# Redesigning a minibinder against a BON domain protein

The surface this binder covers is a helix with neighbouring strands and loops, on a BON domain-containing protein from Actinomycetota. It mixes aromatic and greasy side chains with charged ones. The binder has 64 residues and meets it with two helices.

Target: MSDMANTAIDDRASAERVREHADELRAAAHEIGVTDVRLLDNGVVVVHSDDPGYRHVIALVGRARDIVGSYVHVITDDVPAAVGAPPL

Starting binder: MTKEEVKEELVKDFKVYVEKEGERISREKVREMIANLLEYAKEYYPEEGFEDKDADEIFEEVYQ

Modelled complex:
């Protein structure tokens, strides 16, 4: 059964909590090298990354956890779930 | 990218992350991060057939 991965994200930060830290999250994203930081209503952060690997997404998830105090789900802007996300 | 290429990249990138974070990040949280990223890899590479056991394999290799 694959549901352990799905249950792992039930601690994640709400969009409201993410927005409370928007300036810090934008600064962390710029420091890491990702751009066009956006936020979905469910608390998922969307970024643009020109890097072929996952290092920047991984790094931002880790930094965002430190900034916000709980898990922040980060995706790249090339997946269907990212469509229509407004700027953070 | 093939499934094997994606998995190799994730192992490499998570090893860097875990080394940088040290005691600040638990193994349990790293496993959850891996599973989360594989959920999106299924969307990027649907034909490659990613499964939940792939997250376990990546996790084990990161912490070898």
């Amino acid at each position: 059964m694959s549901d352990m991965a799905n249950t792992a994200i039930d601690d994640r930060a709400s969009a409201e909590r993410v927005r409370e830290h928007a300036d810090e999250l934008r600064a962390a994203a710029h420091e890491i090298g990702v751009t066009d930081v956006r936020l979905l209503d469910n608390g998922v952060v969307v970024v643009h990354s020109d890097d072929p690997g996952y290092r920047h997404v991984i790094a931002l998830v880790g930094r965002a956890r430190d900034i916000v105090g709980s898990y922040v789900h980060v995706i790249t802007d090339d997946v269907p779930a990212a469509v229509g996300a407004p700027p953070l | 990218m093939t499934k094997e290429e994606v998995k190799e990249e994730l192992v490499k990138d998570f090893k860097v992350y875990v080394e940088k974070e040290g005691e600040r990040i638990s193994r349990e949280k790293v496993r959850e991060m891996i599973a989360n990223l594989l959920e999106y890899a299924k969307e990027y590479y649907p034909e490659e057939g990613f499964e939940d056991k792939d997250a376990d394999e990546i996790f084990e290799e990161v912490y070898q």

Every structure and change in binding here is computed, and none has been measured. Each design is built on the best design so far and compared with it. Swaps always name binder residues.

## L10M + Y40L

Leu10, in the binder's first helix, rests against target Tyr54. Tyr40, in its second, hydrogen-bonds to target His73 and touches Ile75. Do these swaps affect binding?

Result: Yes, they are predicted to weaken it. No reliable bound structure emerges. Leucine cannot make Tyr40's hydrogen bond, but either swap could be responsible.

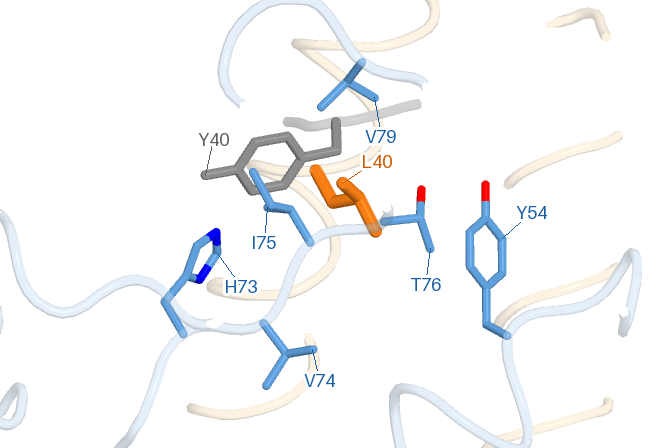
Y40L near target His73 and Ile75, with the old side chain gray, the new one orange and target residues blue. Each close-up shows one of several predicted models, with close polar atoms joined by dashes; some don't hold up in repeat predictions, and the text doesn't count them.

## L37Y

Leu37, in the second helix, only grazes target Val57 and Ile58. Is tyrosine here better, worse or a tie?

Result: Worse, in the prediction. The placement becomes uncertain, perhaps because the larger ring does not fit this arrangement.

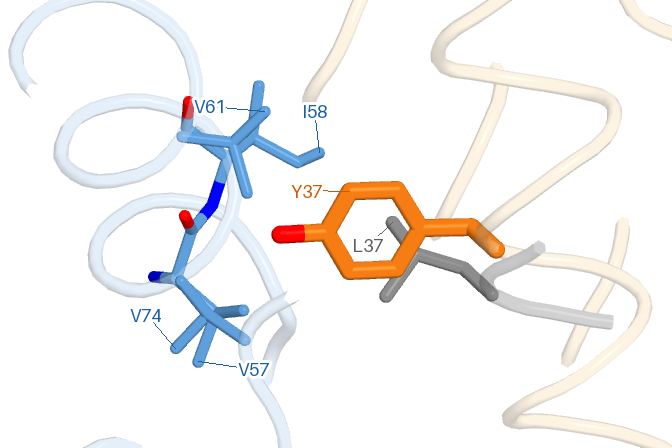
L37Y beside target Val57, Ile58 and Val61.

## L37Y + E48Y

The same Leu37 swap now comes with one at Glu48, a loop residue without steady target contact. Is this worth synthesizing for tighter binding?

Result: Likely yes, as predicted binding improves, and both swaps carry forward. The binder shifts, bringing Tyr37 against target His73 and Tyr40 against target Tyr71. Asp13 loses its bond to the target's Arg55 backbone, and Tyr44 leaves target Val79. Adding E48Y reverses the previous outcome, yet Tyr48 has no steady contact either, so its effect may be indirect.

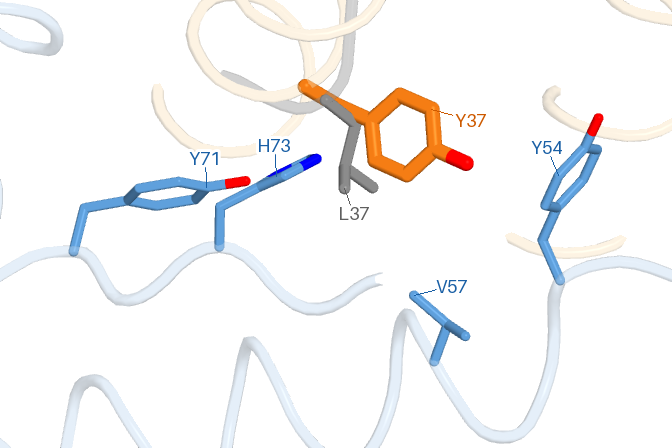
L37Y near target Tyr71 and His73, with the old binder overlaid on the new pose.

## Y40N

Tyr40 now hydrogen-bonds to target Arg12 and lies against Val44, Tyr71 and His73. Does asparagine change binding?

Result: Yes, predicted binding weakens sharply. The complex becomes unreliable, probably because this version of the binder depends on the ring's broad contact.

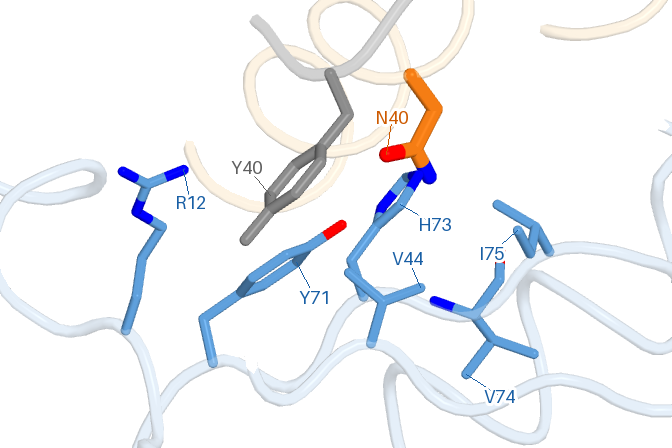
Y40N overlaid on the earlier pose, near target Arg12, Val44 and His73.

## Y17I + N36M

Tyr17, in the first helix, covers target Ile58, Ala59 and Gly62. Asn36, in the second, touches target Ala8 and Tyr71. Better, worse or tie?

Result: Much worse, by prediction, with no dependable docking. Isoleucine lacks the ring's reach and methionine lacks the amide's polarity, and either could matter.

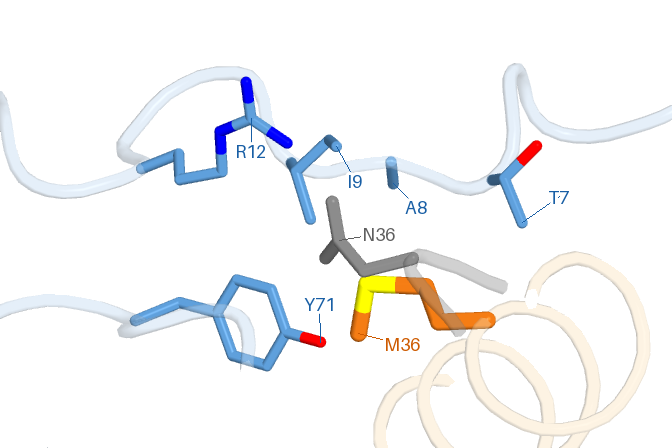
N36M near target Ala8 and Tyr71.

## Y44T + Y45F

Tyr44, late in the second helix, contacts target Ile75 and Ala81. Tyr45, in the following loop, brushes target Val79. Should we make this one?

Result: No, it probably binds much more weakly. Its placement is unclear. Threonine may be too short for the greasy patch, though Y45F could contribute.

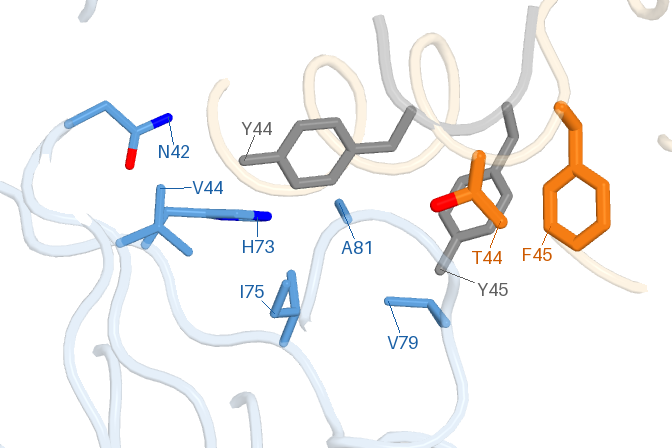
Y44T + Y45F overlaid on the earlier pose, near target Ile75, Val79 and Ala81.

## V16M

Val16, in the first helix, scarcely reaches target Arg55. Does methionine do anything to binding?

Result: Yes, it greatly weakens predicted binding. No trustworthy complex forms, and such a slight original contact does not explain why.

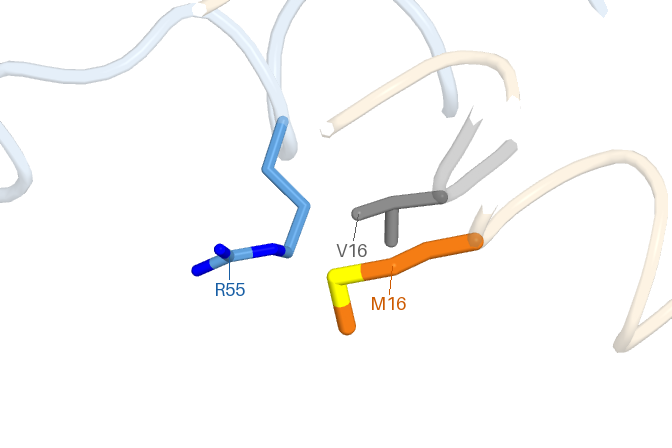
V16M beside target Arg55.

## L10M + N36F

Leu10 leans on target Tyr54, and Asn36 on target Ala8 and Tyr71. Is the pair better, worse or level?

Result: Far worse, as modelled. The binder finds no clear position. Phenylalanine might crowd the site, but L10M has also appeared in a weaker design.

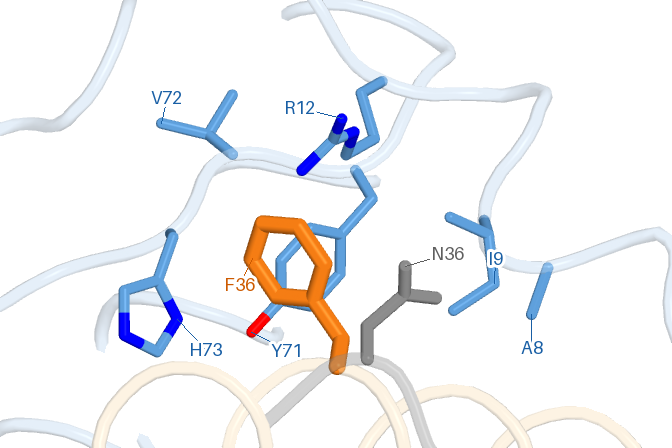
N36F overlaid on the earlier pose, near target Ala8 and Tyr71.

## L10V + R31I

Leu10 contacts target Tyr54, while Arg31, in the second helix, has no steady partner on the target. Is this worth synthesizing?

Result: No, expect much weaker binding. The docking is unreliable. Valine may fall short of Tyr54, and both new residues branch close to the backbone, which helices tend to dislike.

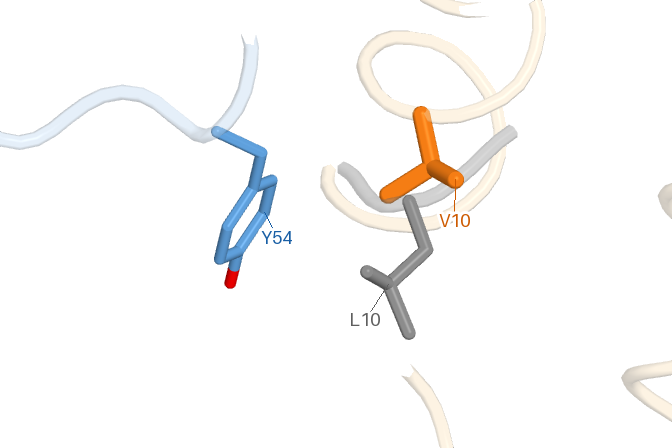
L10V beside target Tyr54.

## N36E + Y40G

Asn36 and Tyr40 both touch target Tyr71, and Tyr40 also bonds to target Arg12. Do these swaps alter binding?

Result: Yes, computed binding drops steeply, leaving no credible complex. Glycine removes the ring and may loosen the helix, while the added charge's effect cannot be separated.

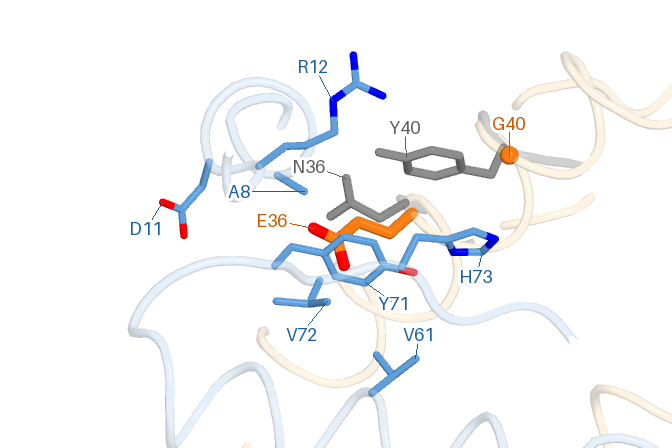
N36E + Y40G overlaid on the earlier pose, near target Arg12, Tyr71 and His73.

## Y17F + Y40Q

Tyr17 lies along the target helix at Ile58, Ala59 and Gly62, and Tyr40 spans target Arg12, Val44, Tyr71 and His73. Better, worse or tie?

Result: Worse, the prediction says. The binder moves, and Phe17 keeps only target Ile58. Gln40 meets target Tyr54 and Val79 and hydrogen-bonds to Thr76. Glu21 pairs with target Arg65 but nears the like-charged Asp66. These new contacts apparently do not repay the lost ones, including Tyr44's with target Ile75.

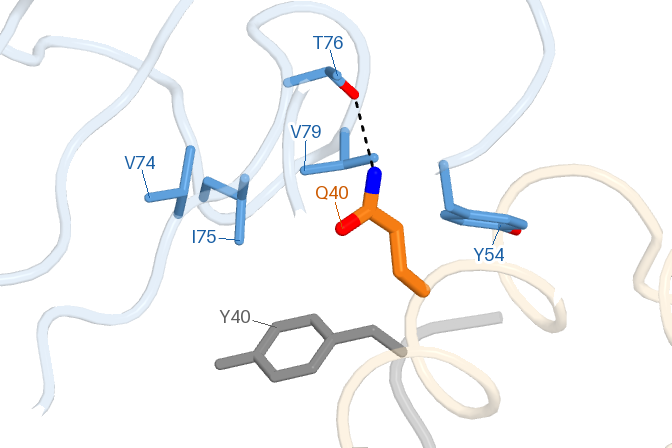
Y40Q near target Tyr54, Thr76 and Val79, with the old binder overlaid on the new pose.

## Y37T

Tyr37 sits against target His73. Is a threonine version worth making?

Result: No, it is predicted to bind far more weakly. The placement is lost, suggesting that the shifted arrangement relies on this ring.

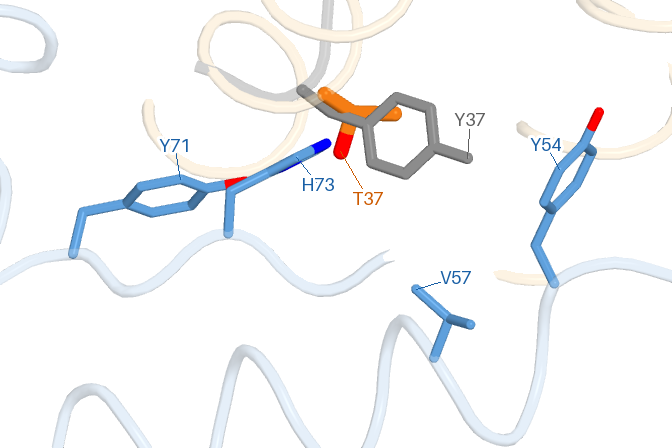
Y37T overlaid on the earlier pose, near target Tyr71 and His73.

## L10I + E32R

Leu10 touches target Tyr54, and Glu32, in the second helix, forms a salt bridge with target Arg65. Does this pair affect binding?

Result: Yes, modelled binding becomes much weaker, with no settled structure. Arginine would turn attraction to Arg65 into repulsion, though L10I may share the blame.

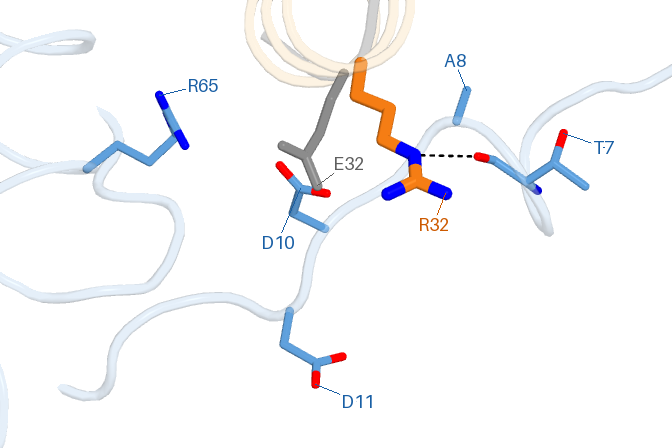
E32R near target Asp10, Asp11 and Arg65.

## Y17F

This swap removes only the hydroxyl from Tyr17, which covers target Ile58, Ala59 and Gly62. Better, worse or tie?

Result: Much worse, in the prediction, and the docking is uncertain. The hydroxyl seems to matter, but it has no evident hydrogen bond to the target that would explain this.

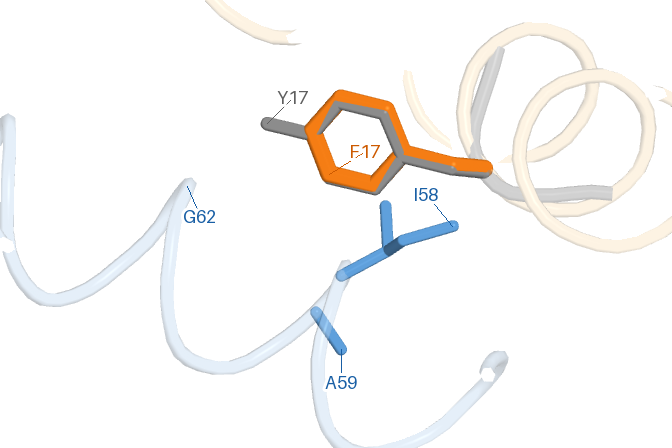
Y17F overlaid on the earlier pose, near target Ile58, Ala59 and Gly62.

## K29E

Lys29, in the second helix, sits close to target Arg65, another positive charge. Is glutamate worth synthesizing?

Result: Very likely, since predicted binding improves greatly, and K29E carries forward. Glu29 rests against Arg65 and forms a salt bridge with it. Tyr37's backbone also gains a hydrogen bond to target Tyr71, and Tyr44 gains one to target Asn42. Turning repulsion into attraction probably outweighs Glu21's new closeness to target Asp66.

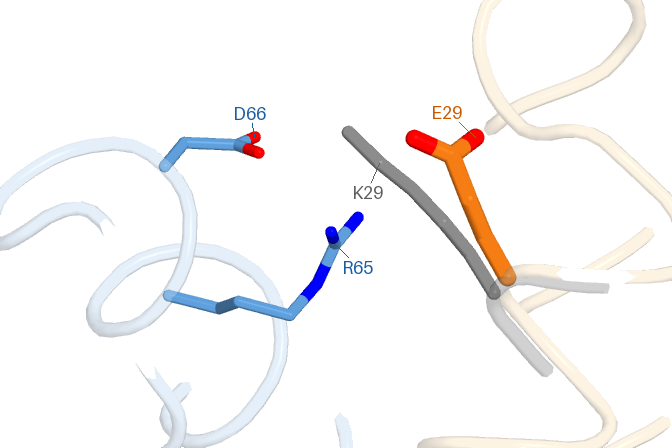
K29E beside target Arg65 and Asp66.

## Y40N + Y45E

Tyr40 contacts target Arg12, Val44, Tyr71 and His73, and Tyr45 now rests on target Val79. Do these swaps change binding?

Result: Yes, they strengthen predicted binding, and both carry forward. Asn40 hydrogen-bonds to target Arg12 and still touches His73. Glu45 hydrogen-bonds to target Tyr54, which Tyr37 now reaches too. Y40N alone fared badly earlier, so Glu29, Glu45 or both may supply the support that makes the ring dispensable.

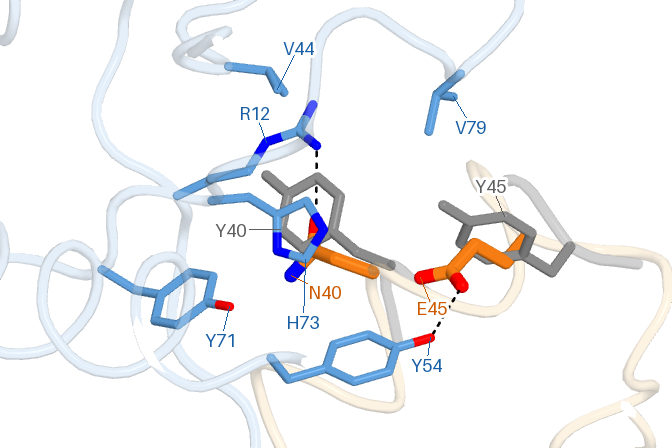
Y40N + Y45E near target Arg12, Tyr54 and His73.

## D13N + Y44F

Asp13, in the first helix, hydrogen-bonds to the target backbone at Tyr54 and Arg55. Tyr44 bonds to target Asn42 and touches Val44, His73, Ile75 and Ala81. Better, worse or tie?

Result: A predicted tie, so neither swap is kept. Those hydrogen bonds disappear, but Phe44 keeps the ring's other contacts and Asn13 touches target Arg55 and Ile58. Leu10 replaces Tyr17 against target Ile58, and Met33 reaches target Val61 and Arg65. The added packing may offset the lost bonds.

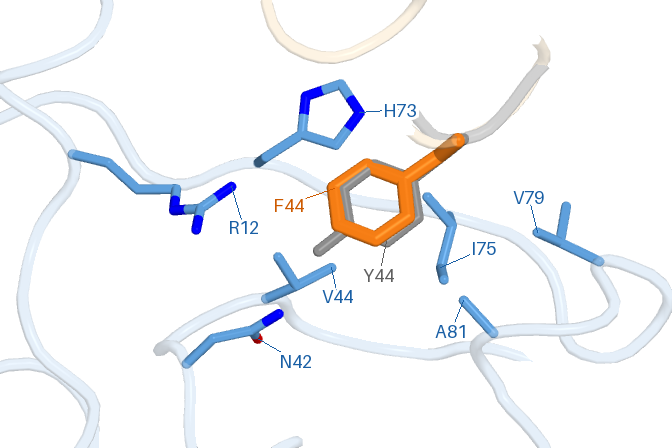
Y44F near target Asn42, His73 and Ile75.

## What this target wants

The best design overall carries K29E + L37Y + Y40N + Y45E + E48Y. It is predicted to bind far better than the start, with a confidently modelled interface.

Final binder: MTKEEVKEELVKDFKVYVEKEGERISREEVREMIANYLENAKEYEPEYGFEDKDADEIFEEVYQ

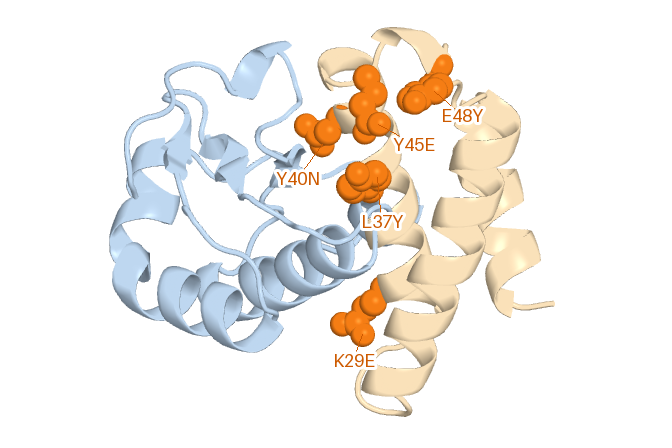
The final complex, with the target pale blue, the binder pale orange and the changed side chains as orange spheres.

The predictions favor negative charge facing target Arg65, most clearly glutamate at binder position 29. They also favor rings on the binder: Tyr17 over the target helix, Tyr37 against target Tyr54, Val57 and His73, and an aromatic at 44 beside target Ile75. Tyr37 helps only in designs that also carry Tyr48.

Polar partners suit target Arg12 and Tyr54, supplied by binder Asn40 and Glu45, though asparagine at 40 is favored only alongside Glu29 and Glu45. Binder Leu10 and Asn36 are safest kept, although they were only ever changed in pairs.

The predictions argue against positive charge near target Arg65, small side chains at binder positions 37 and 44, methionine at 16, and removing Tyr17's hydroxyl.